Engineer: The target is a bacterial phage tail protein, with this sequence: MLKLNLKREPYWLDLNHGVRVKVKPATTALVMAARHAASVIDGKDHAAAGQRTATLITELAKLAVLAWEGVGDEKGKATSVTPEGIEALMELWPVADAFEREYLAALYLLDAEKNV

The starting design is a 94-residue minibinder: SEQGKEMLALYWSLKNVVRKVKPDSPEIREAFDDVFEQLSQNAGEKFPAFLKLAYENIDEFAASLKGLDDREIAEALRSFVRRLFERAGIEGFQ

Analyst: Every structure and binding effect discussed here is computed, not measured.

Engineer: The first trial makes K5Q in the binder's first helix and R78Y in its fourth. How does it fare?

Analyst: It ranks worse than the starting design. Gln5 still lies against the target's Glu91 and adds a hydrogen bond to it. Tyr78 rests on the target's Trp93, but gives up the salt bridge Arg78 made with Asp97. That lost charge pair may outweigh the new contacts, though neither substitution is tested alone.

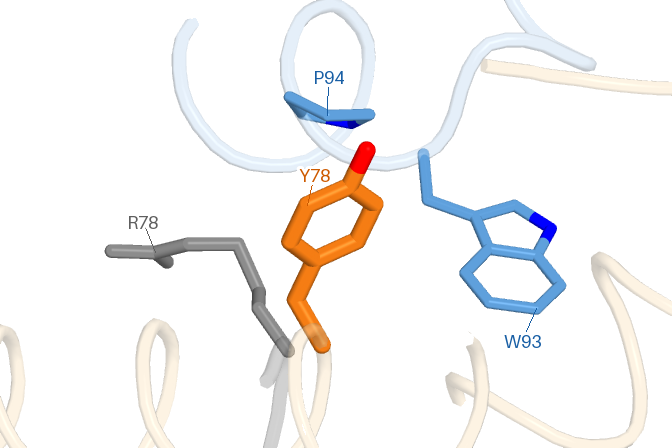
R78Y near the target's Trp93 and Pro94, with the old binder laid onto the new pose; close-ups show the old side chain gray, the new one orange and target residues blue. In every panel, a dashed line is a polar contact in that particular model; the description keeps to bonds found in a majority of the models.

Engineer: What about L8Y and W12Y, both in the first helix?

Analyst: That is a large predicted loss, and the binder has no reliable placement. In the starting design, Leu8 touches the target's Ala54, Met90, Glu91 and Trp93, while Trp12 spans Gly50, Thr53, Ala54, Ile57, Ala96, Asp97 and Glu100. Two rigid, hydroxyl-tipped rings may fit this partly nonpolar surface poorly together, but that is only an inference.

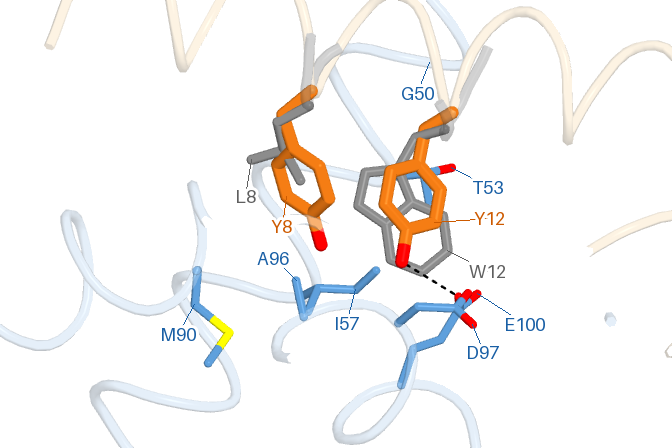
L8Y and W12Y, with the target's Gly50, Thr53, Ile57, Met90, Ala96, Asp97 and Glu100.

Engineer: And F85A alone, in the fourth helix?

Analyst: The calculation strongly disfavors it and settles on no dependable binding arrangement. Phe85 lay against the target's Trp93. Alanine offers only a methyl group in place of that ring, so the starting design probably relies on this bulk to cover the tryptophan or support its own helices.

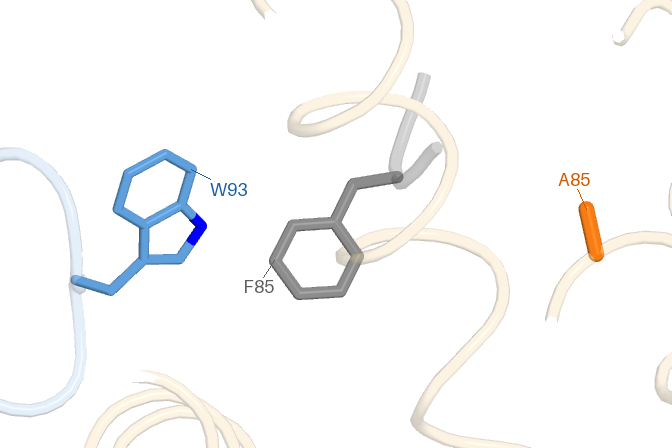
F85A beside the target's Trp93, with the variant laid onto the earlier design's pose.

Engineer: Suppose position 85 takes leucine, with Y11F in the first helix alongside F85L.

Analyst: Predicted affinity is lower. Phe11 keeps Tyr11's contacts with the target's Trp93 and Asp97, but lacks the hydroxyl that hydrogen-bonded to Asp97. Leu85 makes no lasting contact with the target, and the binder's Arg78 also loses its salt bridge to Asp97. Any of these changes could contribute.

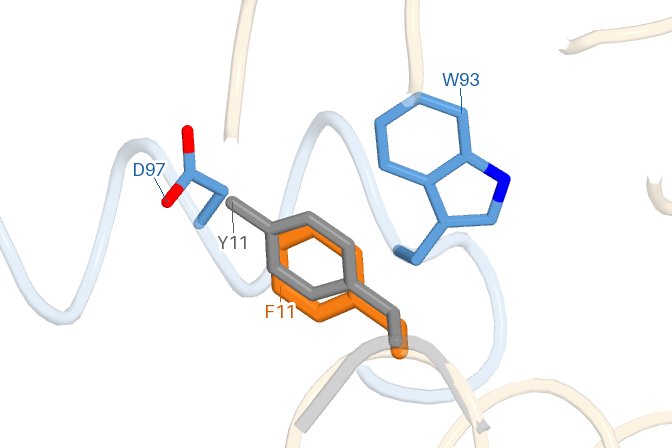
Y11F with the target's Trp93 and Asp97.

Engineer: What happens with L51E in the third helix and A76K in the fourth?

Analyst: The pair ranks worse. Neither position touches the target consistently, before or after, and the binder's Trp12 merely loses contact with the target's Ala96. The contacts do little to explain this result, although replacing nonpolar side chains with charged ones could disturb the binder's own fold.

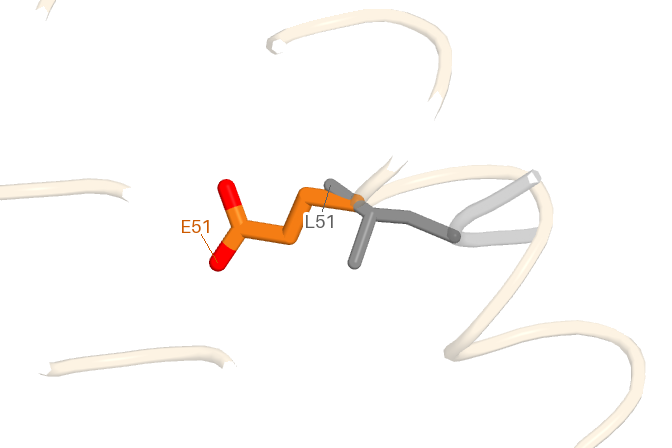
L51E, with no target residue close enough to be drawn.

Engineer: The next trial pairs Y11F with A31L in the second helix.

Analyst: Predicted affinity is much lower, and the model cannot place the binder with confidence. Ala31 sat against the target's His46, where a leucine might be too bulky. Phe11 again lacks the hydroxyl for bonding to the target's Asp97, so the two effects cannot be separated.

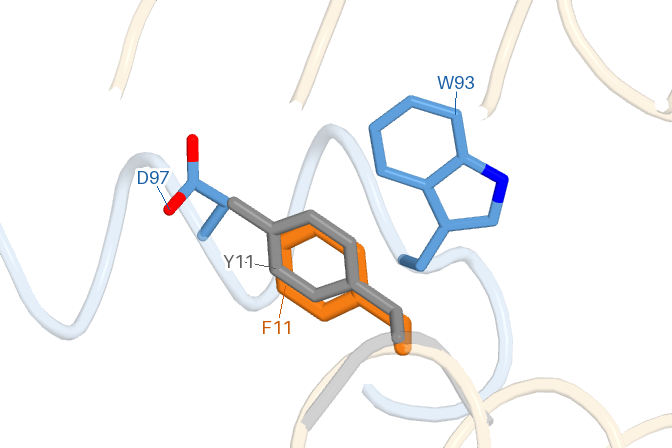
Y11F, from the variant that also carries A31L, with the target's Trp93 and Asp97.

Engineer: How about V81I, a small change in the fourth helix?

Analyst: It is disfavored by the calculation. Valine and isoleucine both touch the target's Trp93, so the contacts show no clear cause. The extra carbon may crowd an already snug spot.

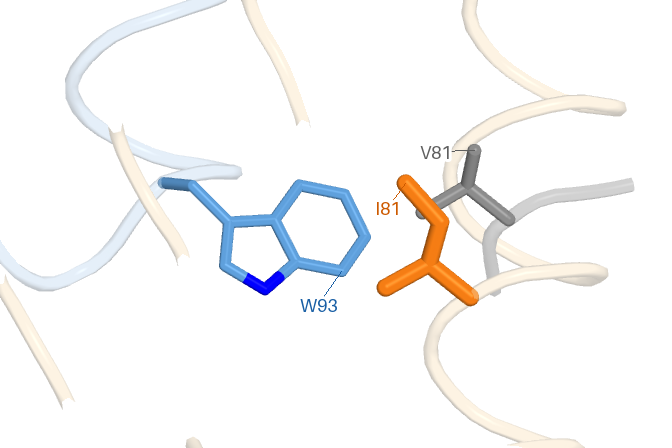
V81I next to the target's Trp93.

Engineer: Back in the first helix, what do W12R and S13H do?

Analyst: They leave the ranking about the same. Arg12 keeps contact with the target's Thr53 and forms a salt bridge with Glu100, but gives up the rest of the tryptophan's broad footprint. Ser13 only grazed the target, whereas His13 hydrogen-bonds to His46 and lies against Gly50. The binder shifts, and its Lys15 loses the salt bridge to Glu100. These gains and losses may roughly cancel.

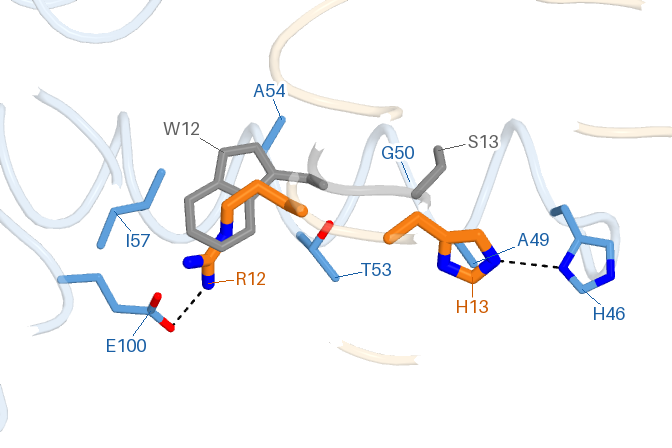
W12R and S13H, with the target's His46, Ala49, Gly50, Thr53, Ala54, Ile57 and Glu100.

Engineer: And S13R combined with R78E?

Analyst: That ranks far worse, with no trustworthy model of the complex. Glu78 puts a negative charge where Arg78 paired with the target's Asp97, which could turn attraction into repulsion. Arg13 also brings a long, charged side chain close to the target's His46, Ala47 and Gly50. Either could be responsible.

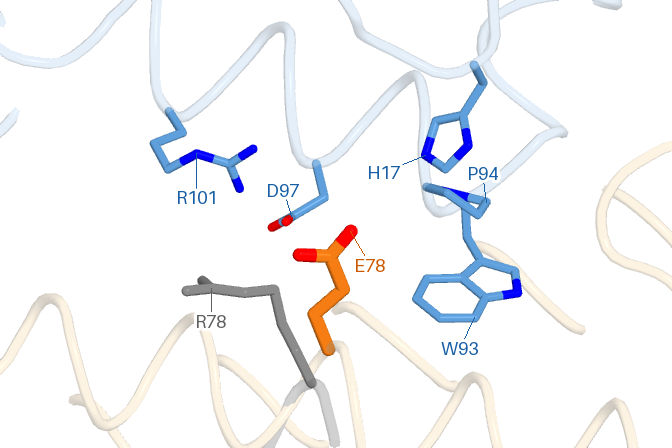
R78E with the target's His17, Trp93, Pro94, Asp97 and Arg101.

Engineer: What if W12R comes with R82I in the fourth helix?

Analyst: The result is a predicted loss. Arg12 lies along the target's Gly50, Thr53, Ala54 and Ile57 and forms salt bridges with Asp97 and Glu100. However, the binder shifts and its Lys15 loses both of those partners, so the arginine seems to replace existing charge pairs. Ile82 also lacks the contact Arg82 made with the target's Trp93.

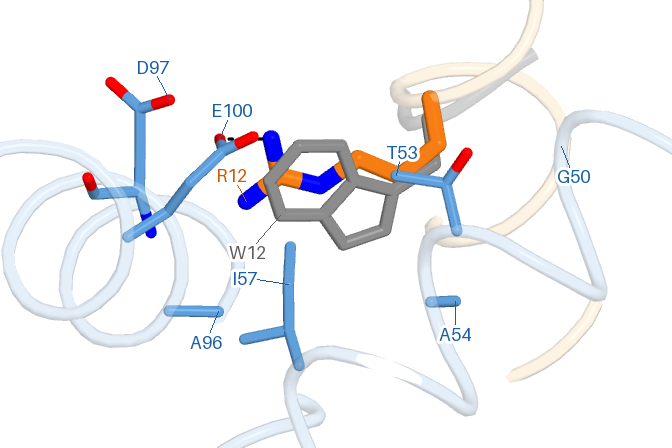
W12R with the target's Gly50, Thr53, Ala54, Ile57, Ala96, Asp97 and Glu100.

Engineer: How do W12M and S13A fare together?

Analyst: They give a large predicted gain, and this becomes the best design so far. Met12 covers less than the tryptophan did, touching the target's Gly50, Thr53, Ala54 and Ala96. Like the serine before it, Ala13 only brushes His46, Ala47 and Gly50 on the target. A flexible, uncharged methionine may settle more easily here without competing with the binder's Lys15, and alanine tends to stabilize helices. The credit belongs to the pair, since neither is tested alone.

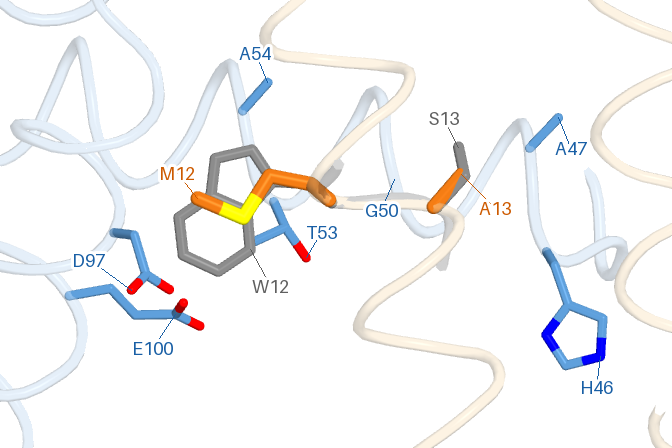
W12M and S13A, with the target's His46, Ala47, Gly50, Thr53, Ala54, Asp97 and Glu100.

Engineer: With those two carried forward, what does S1H do at the start of the chain?

Analyst: Predicted affinity is essentially unchanged, and Ser1 stays. Its backbone hydrogen-bonds to the target's Glu91, while His1 only skims Ala88 and Glu91. That bond at the chain's end seems to matter little.

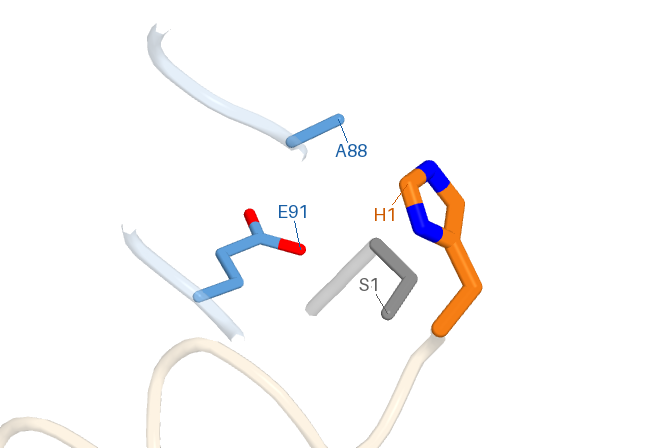
S1H near the target's Ala88 and Glu91.

Engineer: What about Y11L in the first helix?

Analyst: The calculation favors it, so it joins W12M and S13A in the best design so far. Leu11 keeps the contact with the target's Trp93 but loses Tyr11's contact and hydrogen bond with Asp97. The binder shifts, bringing its Met12 and Lys15 onto Trp93 and its Leu8 onto Met90, while its Asn16 loses a hydrogen bond to His46.

Engineer: But doesn't phenylalanine lose the bond to Asp97 too?

Analyst: It does, so that bond is evidently dispensable, at least in this design. Phenylalanine retains the bulky ring, and it appears only alongside other substitutions while Trp12 is still present. The smaller leucine may let the helix close in around the target's Trp93.

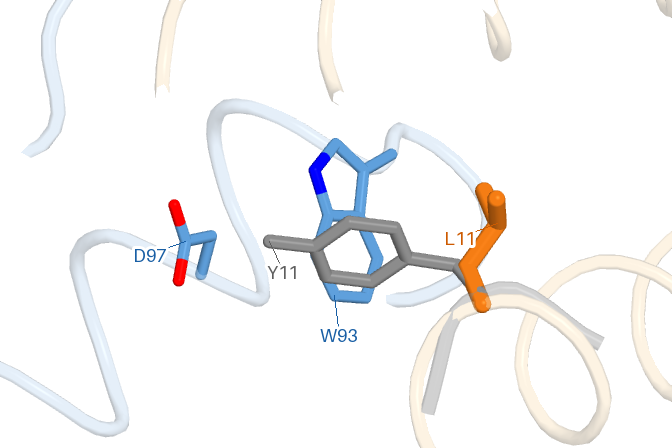
Y11L with the target's Trp93 and Asp97.

Engineer: Then comes I58L, in the third helix.

Analyst: It ranks about level with the best design so far and is not kept. Both side chains rest on the target's His46, which appears to accept either shape of this nonpolar group.

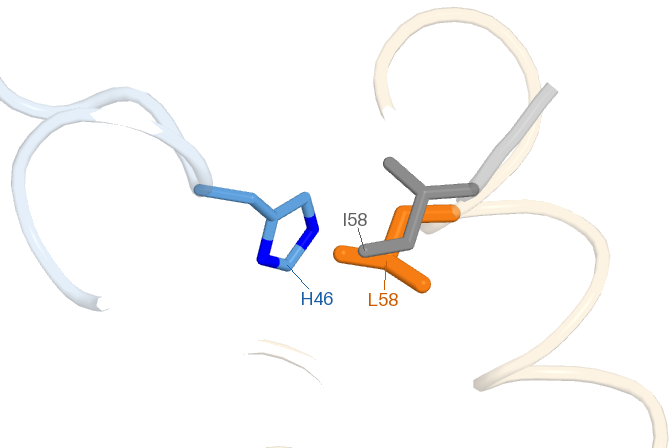
I58L beside the target's His46.

Engineer: How does L8Y do in this design, paired with Y55F in the third helix?

Analyst: The calculation shows no clear preference, and neither is carried forward. Tyr8 keeps the leucine's contacts with the target's Ala54, Met90 and Trp93 and adds Ala96. Phe55 stays on the target's Ala47 and also reaches His46. Tyrosine can therefore fit at position 8, which suggests that the earlier loss involved Tyr12 or the different surroundings.

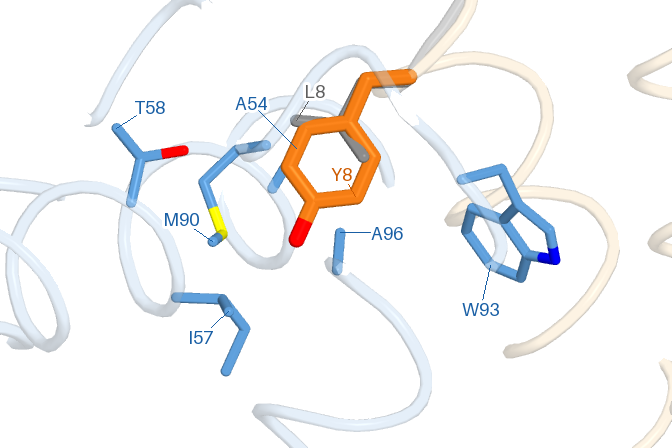
L8Y with the target's Ala54, Ile57, Thr58, Met90, Trp93 and Ala96.

Engineer: And K15R in the first helix, with D33N in the second?

Analyst: The ranking hardly moves, so the best design so far stands. Like the lysine, Arg15 lies against the target's Trp93 and pairs with Asp97 and Glu100. Asn33 stays on the target's Pro94 and removes a negative charge near Asp97, but the binder's Asp24 loses its salt bridge to Arg101, perhaps offsetting that relief.

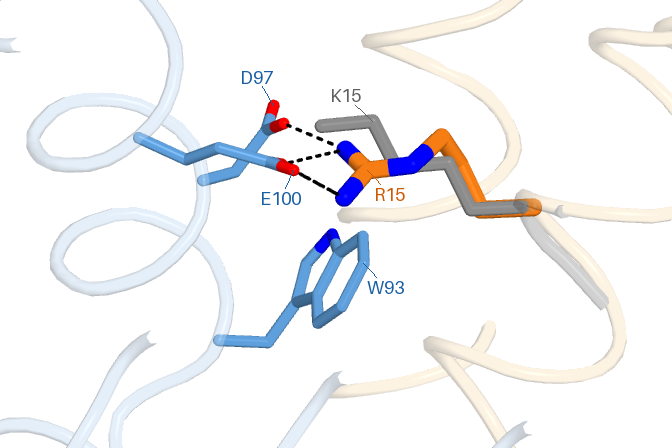
K15R with the target's Trp93, Asp97 and Glu100.

Engineer: Which design comes out best overall?

Analyst: The one carrying Y11L, W12M and S13A, which ranks far better than the start and has a confidently predicted interface. Its sequence is: SEQGKEMLALLMALKNVVRKVKPDSPEIREAFDDVFEQLSQNAGEKFPAFLKLAYENIDEFAASLKGLDDREIAEALRSFVRRLFERAGIEGFQ

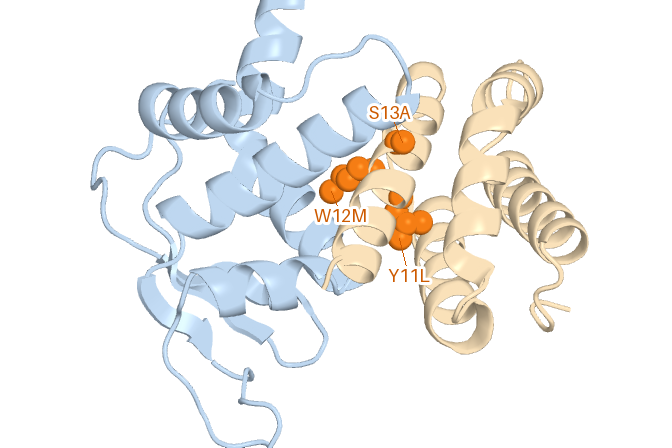
The whole final complex, with the target pale blue, the binder pale orange and the side chains that differ from the start as orange spheres.

Engineer: So what does this target want from a binder?

Analyst: The predictions favor close nonpolar packing around the target's Trp93, supplied here by the binder's Leu8, Leu11, Met12, Phe32 and Phe36. Leucine is preferred to tyrosine at position 11, while position 8 can accept either. Methionine at 12, which also reaches the target's Thr53, Ala54 and Ile57, is favored together with a small alanine at 13.

Beside that patch, the target's Asp97 and Glu100 suit a long, positive side chain at position 15, either lysine or arginine, with the binder's Arg19 also pairing with Glu100. The binder's Asn16 hydrogen-bonds to Thr53, and its Asp24 pairs with Arg101. The target's His46 takes isoleucine or leucine at position 58 and a hydrogen bond from the binder's Asp59.

In the starting design, the calculation disfavors shrinking Phe85 to alanine or enlarging Val81 to isoleucine. Paired substitutions also suggest caution about replacing Arg78 or Arg82, adding bulk at 31, putting tyrosine at 12, or introducing charges at 51 and 76. Overall, the predictions favor side chains that fit together around the target's Trp93, even when a smaller one gives up some contacts of its own.